# Mutations in a minibinder against dynein light chain

The target is dynein light chain from Amniota.

Target sequence: MCDRKAVIKNADMSEEMQQDSVECATQALEKYNIEKDIAAHIRKEFDKKYNPTWHCIVGRNFGSYVTHETKHFIYFYLGQVAILLFKSG

Starting minibinder: SSKMKVNFKELLEILSILRKIGEKYVEKNPEEKEELENQLKKVIKFAEGAEEIEAAVFLDGDILIVLITVTDKDGDERGFAFILPLDEQ

All structures and binding effects described here, however credible, come from computation and have not been measured.

## 1. Q39E and I63V

Together, Q39E and I63V are predicted to strengthen binding. In the binder's second helix, Q39 lies against target Y65 and V66, hydrogen-bonding to T67 and the V66 backbone. Glutamate keeps that reach but moves the backbone bond to T67, against which it also packs. Binder residue 63, in the second strand, only grazes target Y75 and Y77 before and after. Neither mutation is isolated, and both enter the parent, the best design so far.

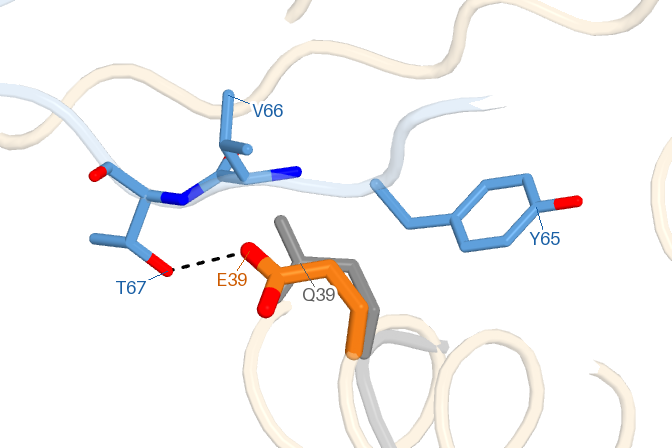
Q39E beside target Y65, V66 and T67, with the old side chain gray, the new one orange and target residues blue. Dashes in these pictures mark polar contacts in a single prediction; a bond that most other predictions lack is treated as absent in the text.

## 2. L36I and P85Q

With L36I and P85Q, the design ranks far lower, and no reliable complex is obtained. The parent's helical L36 rests on target Y65, while P85, in the third strand, fits against the target's N61–G63 loop. Branching near the helix backbone or losing proline's rigid ring could disturb these fits. Both mutations are dropped.

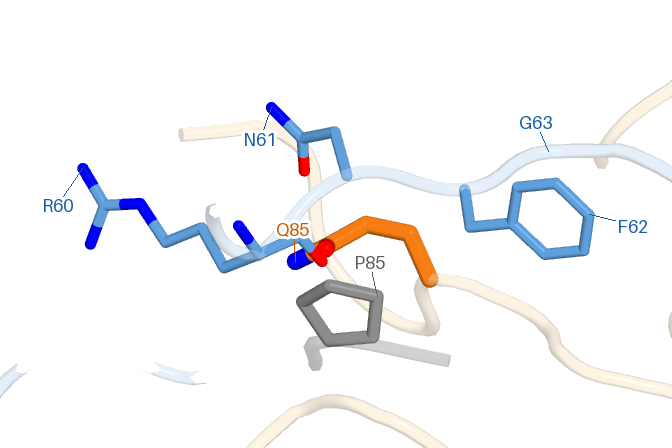
P85Q with target R60, N61, F62 and G63.

## 3. E39V, I65Y and F82L

The combination of E39V, I65Y and F82L is predicted to weaken binding greatly, and its placement on the target is uncertain. Valine cannot make the side-chain hydrogen bonds from binder E39 to target T67. Binder I65, which touches target Y75, grows bulkier, and binder F82 loses the ring it lays against target Y65. Any of these could matter, and the parent stands.

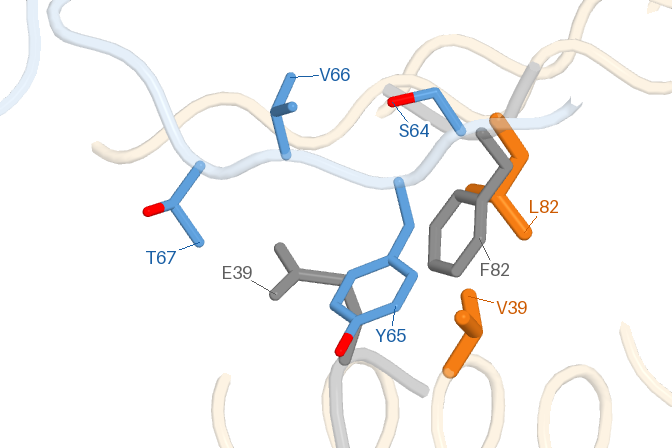
E39V and F82L with target S64, Y65, V66 and T67.

## 4. L67Y and D87E

The modelled interaction gets weaker with L67Y and D87E. From the binder's second strand, L67 packs against target N10 and F73. Tyrosine keeps F73, leaves N10, packs against H68 and hydrogen-bonds to D12 and H68. Binder loop residue 87 has no lasting contact in either form. The large ring may suit this site poorly despite its new bonds, although it is not tested alone. The pair is discarded.

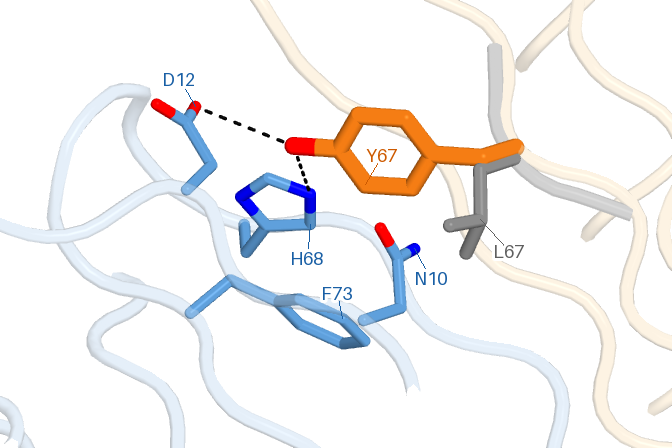
L67Y with target N10, D12, H68 and F73.

## 5. E39R, F80Y and A81V

A variant carrying E39R, F80Y and A81V ranks far below the parent, without a dependable binding mode. Arginine reverses the charge of a binder residue that hydrogen-bonds to target T67, and tyrosine adds a hydroxyl to the ring resting on that threonine. Binder A81 pairs its backbone with target V66 and touches F73, where valine may be too bulky. The cause is unresolved, and none is kept.

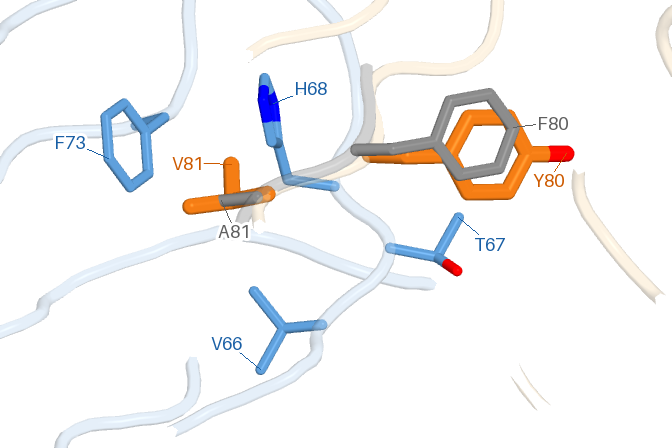
A81V and F80Y with target V66, T67, H68 and F73.

## 6. D60E

On its own, D60E is predicted to strengthen binding. In the binder's first strand, D60 forms a salt bridge with target K9, whereas the longer glutamate only brushes K9 and N10. Elsewhere, binder K3 gains a salt bridge to target D12, binder I65 reaches target N10, and binder E32 stops packing on target Y65. The local contacts do not explain the gain, which may reflect a small shift across the interface. E60 joins the parent.

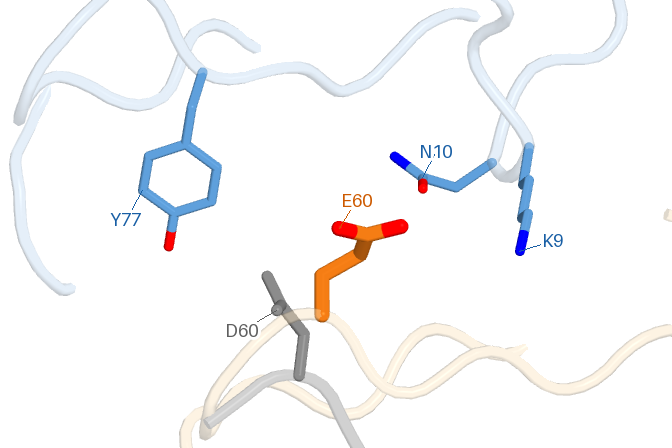
D60E with target K9, N10 and Y77.

## 7. E35L and I83H

Introducing E35L and I83H makes the modelled interaction much weaker. Binder residue 35 touches target Y65 either way. In the third strand, binder I83 packs against target S64, Y75 and L84. Histidine keeps Y75 and the backbone pairing with S64, and adds F73 and hydrogen bonds to N10 and S64, but leaves L84. Binder I65 and L67 also lose target N10 and F73, respectively. A polar ring may fit this largely hydrophobic patch badly, though E35L could contribute. The parent is retained.

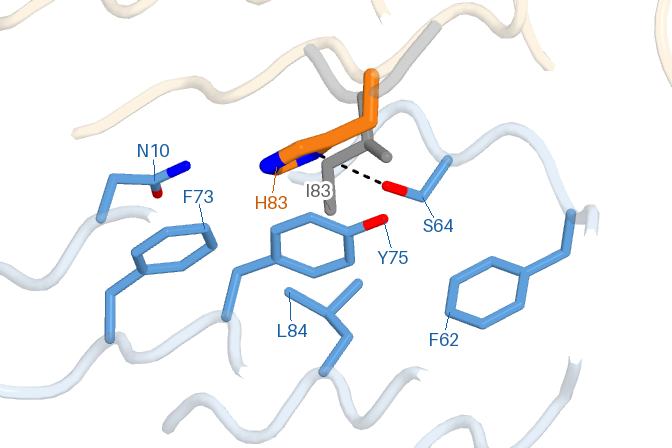
I83H with target N10, F62, S64, F73, Y75 and L84.

## 8. E32V, E35Y and L67I

E32V, E35Y and L67I together rank far lower and leave the complex poorly defined. In the parent's second helix, E32 hydrogen-bonds to target Y65 and E35 packs against it. Valine cannot supply that bond, and tyrosine may crowd the site. Isoleucine meanwhile reshapes the side chain facing target N10 and F73. The effects cannot be separated, and all three are abandoned.

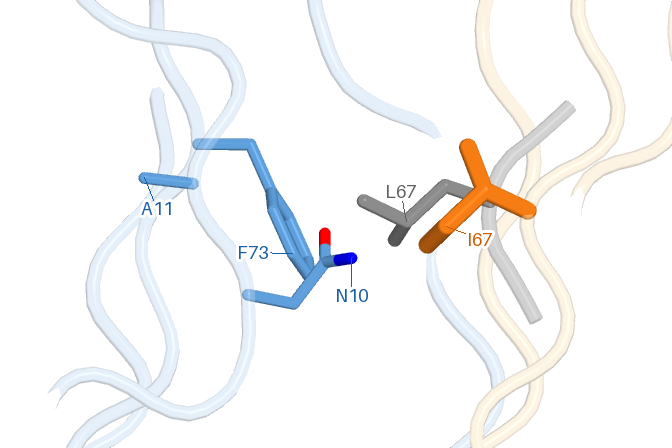
L67I with target N10, A11 and F73.

## 9. L67A, E77D and A81G

Weaker binding is predicted for L67A, E77D and A81G. Binder residues 67 and 81 both lose contact with target F73, and A67 scarcely reaches target N10. Binder G81 preserves the backbone bond to target V66, and D77 retains the packing and hydrogen bond with target T70. Uncovering F73 from two sides is a plausible cost, as is glycine's flexibility within a strand. The parent is unchanged.

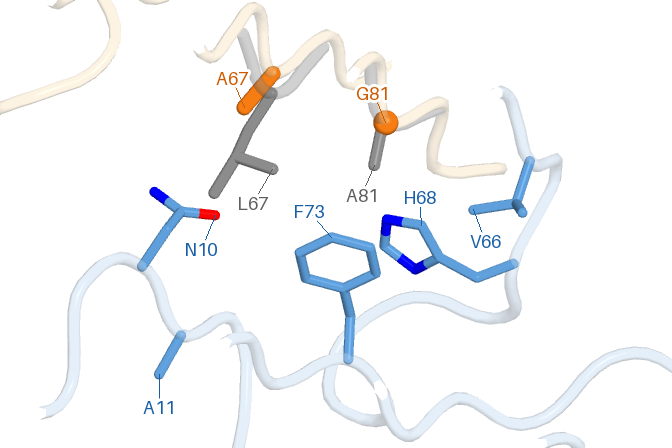
A81G and L67A with target N10, A11, V66, H68 and F73.

## 10. E39D and F82Q

The pair E39D and F82Q is predicted to weaken binding sharply, with no trustworthy arrangement of the chains. Aspartate keeps the charge of binder E39 but is one carbon shorter, perhaps too short to reach target T67. Glutamine puts a polar amide where binder F82 offers an aromatic surface to target Y65. Either could be responsible, and neither is adopted.

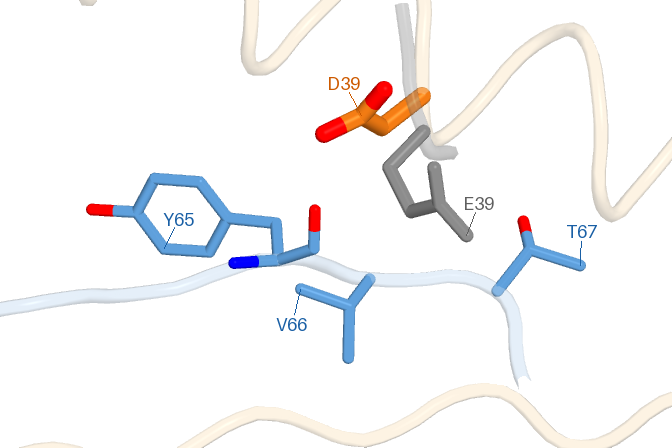
E39D with target Y65, V66 and T67, the variant superimposed on the parent's pose.

## 11. S1F, E60G and G79A

After S1F, E60G and G79A, the design ranks much lower. Binder residue 1 remains without a steady contact, and G60 gives up the light touch on target K9 and N10. Binder A79 keeps glycine's backbone bond to target H68 and adds packing against H68 and T70, while binder F58 and R78 lose target N10 and T67, respectively. The methyl group may crowd the paired strands, or G60 may loosen the first strand. None is carried forward.

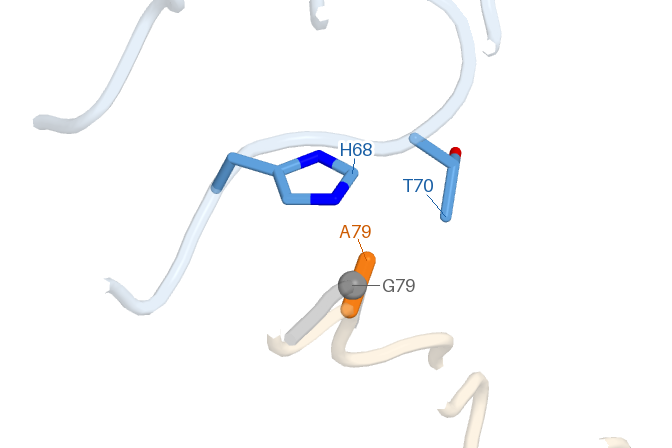
G79A with target H68 and T70.

## 12. F80I

The single mutation F80I makes the modelled interaction far weaker. Binder F80 packs on target T67, but isoleucine makes only glancing contact with V66, T67 and H68. The binder's helices appear to shift: Y25 and E32 lose their hydrogen bonds to target G63 and Y65, while R19, V26 and E37 now meet target Y65. The phenyl ring probably helps set the binder's orientation in a way that hydrophobicity alone cannot. F80 stays.

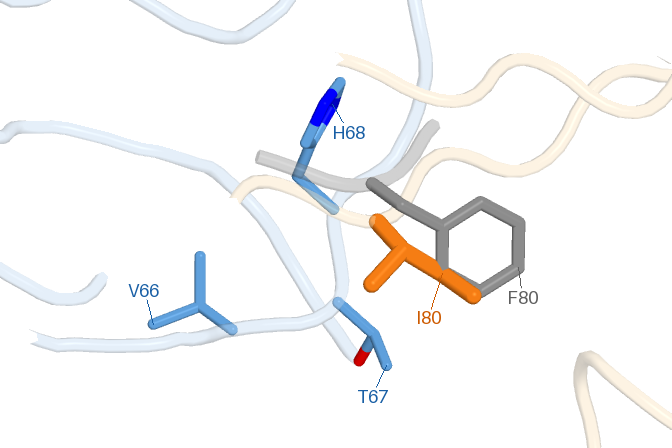
F80I with target V66, T67 and H68.

## 13. S1D, E35F and E77D

S1D, E35F and E77D are jointly predicted to weaken binding substantially. Binder residue 1 again makes no persistent contact, and F35 packs on target Y65 as glutamate does. Binder D77 still touches target T70 but loses its hydrogen bond. Since D77 keeps that bond in step 9, shortening alone need not break it, and the contacts scarcely account for so large a decline. The set is rejected.

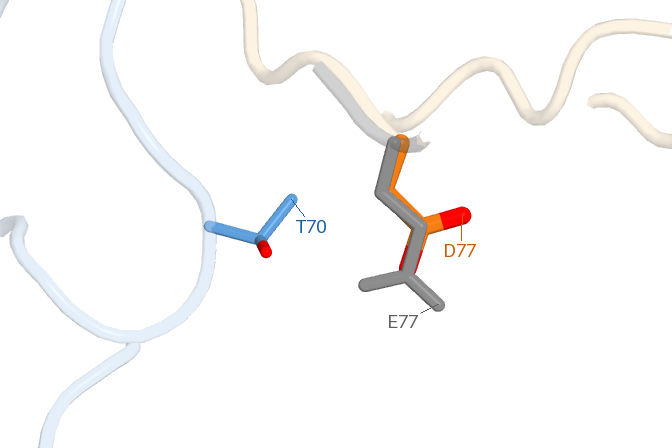
E77D with target T70.

## 14. E39D and K42N

Combining E39D with K42N gives a far lower rank and no convincing docked structure. Both positions lie in the binder's second helix, where E39 hydrogen-bonds to target T67 and K42 just reaches it. The resemblance to step 10 suggests that glutamate's length matters, although E39D is accompanied by another mutation each time. The parent remains in place.

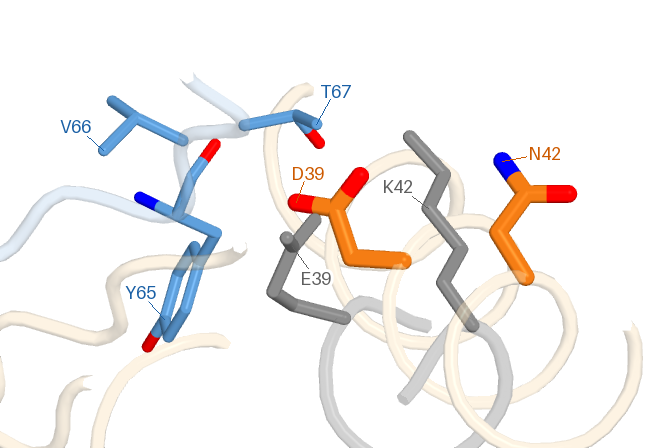
E39D and K42N with target Y65, V66 and T67.

## 15. L67N, R78T and L84I

The modelled interaction gets stronger with L67N, R78T and L84I. Binder N67 exchanges leucine's packing on target N10 and F73 for a hydrogen bond to N10. In the binder's third strand, T78 merely skims target T67, H68 and T70, whereas R78 packs on T67, and residue 84 remains marginal to target Y65. The bridge from binder K3 to target D12 disappears. A compact amide may suit N10, and threonine and isoleucine favor strand structure, but credit cannot be divided. All three enter the parent.

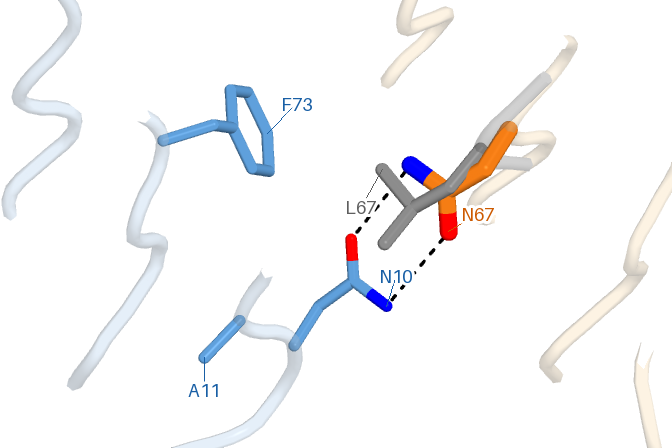
L67N with target N10, A11 and F73.

## 16. V57I, E60D and I83V

With V57I, E60D and I83V, predicted binding is essentially unchanged. Binder residue 57 has no regular target contact, and D60 restores the salt bridge to target K9. Binder V83 keeps the backbone bond to target S64 and the packing on Y75, but no longer reaches L84. Binder K42 also gains a hydrogen bond to target T67. Gains and losses may cancel, and the parent is kept.

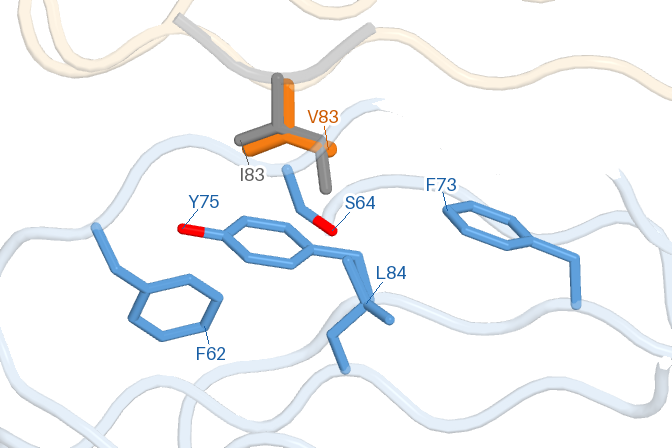
I83V with target F62, S64, F73, Y75 and L84.

## The resulting design and the target's preferences

The best design, from step 15, carries Q39E, D60E, I63V, L67N, R78T and L84I. It ranks far above the start, and its interface is predicted with confidence.

Final minibinder: SSKMKVNFKELLEILSILRKIGEKYVEKNPEEKEELENELKKVIKFAEGAEEIEAAVFLEGDVLIVNITVTDKDGDETGFAFIIPLDEQ

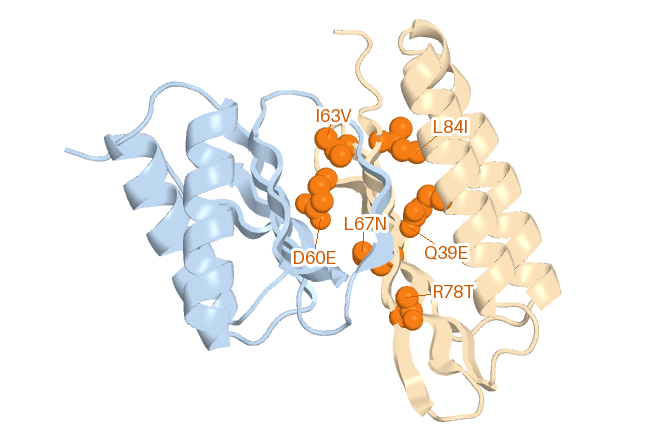
The final complex, with the target pale blue, the binder pale orange and side chains that differ from the start as orange spheres.

The predictions favor a binder strand whose G79, A81 and I83 pair through their backbones with target H68, V66 and S64. Along this strand, they favor glycine at 79, alanine against target F73, and a branched hydrophobic residue at 83 against target Y75. Binder F80 over target T67 has the most direct support, as isoleucine alone costs much of the predicted binding. The strand's flanking contacts come from binder E77, at target T70, and P85, at the target's N61–G63 loop, which binder Y25 also touches.

Target Y65 is best served in these models by packing from binder E35, L36 and F82 and a hydrogen bond from E32. Binder position 39 favors a glutamate that reaches target T67. Near target K9 and N10, the best design has an acidic residue at binder 60, isoleucine at 65 and asparagine at 67.

The predictions argue against shortening or reversing the charge of binder E39, removing the rings at 80 and 82, enlarging 79 or 81, and placing histidine at 83 or tyrosine at 67. Except for F80I, these cautions rest on combined mutations and remain tentative.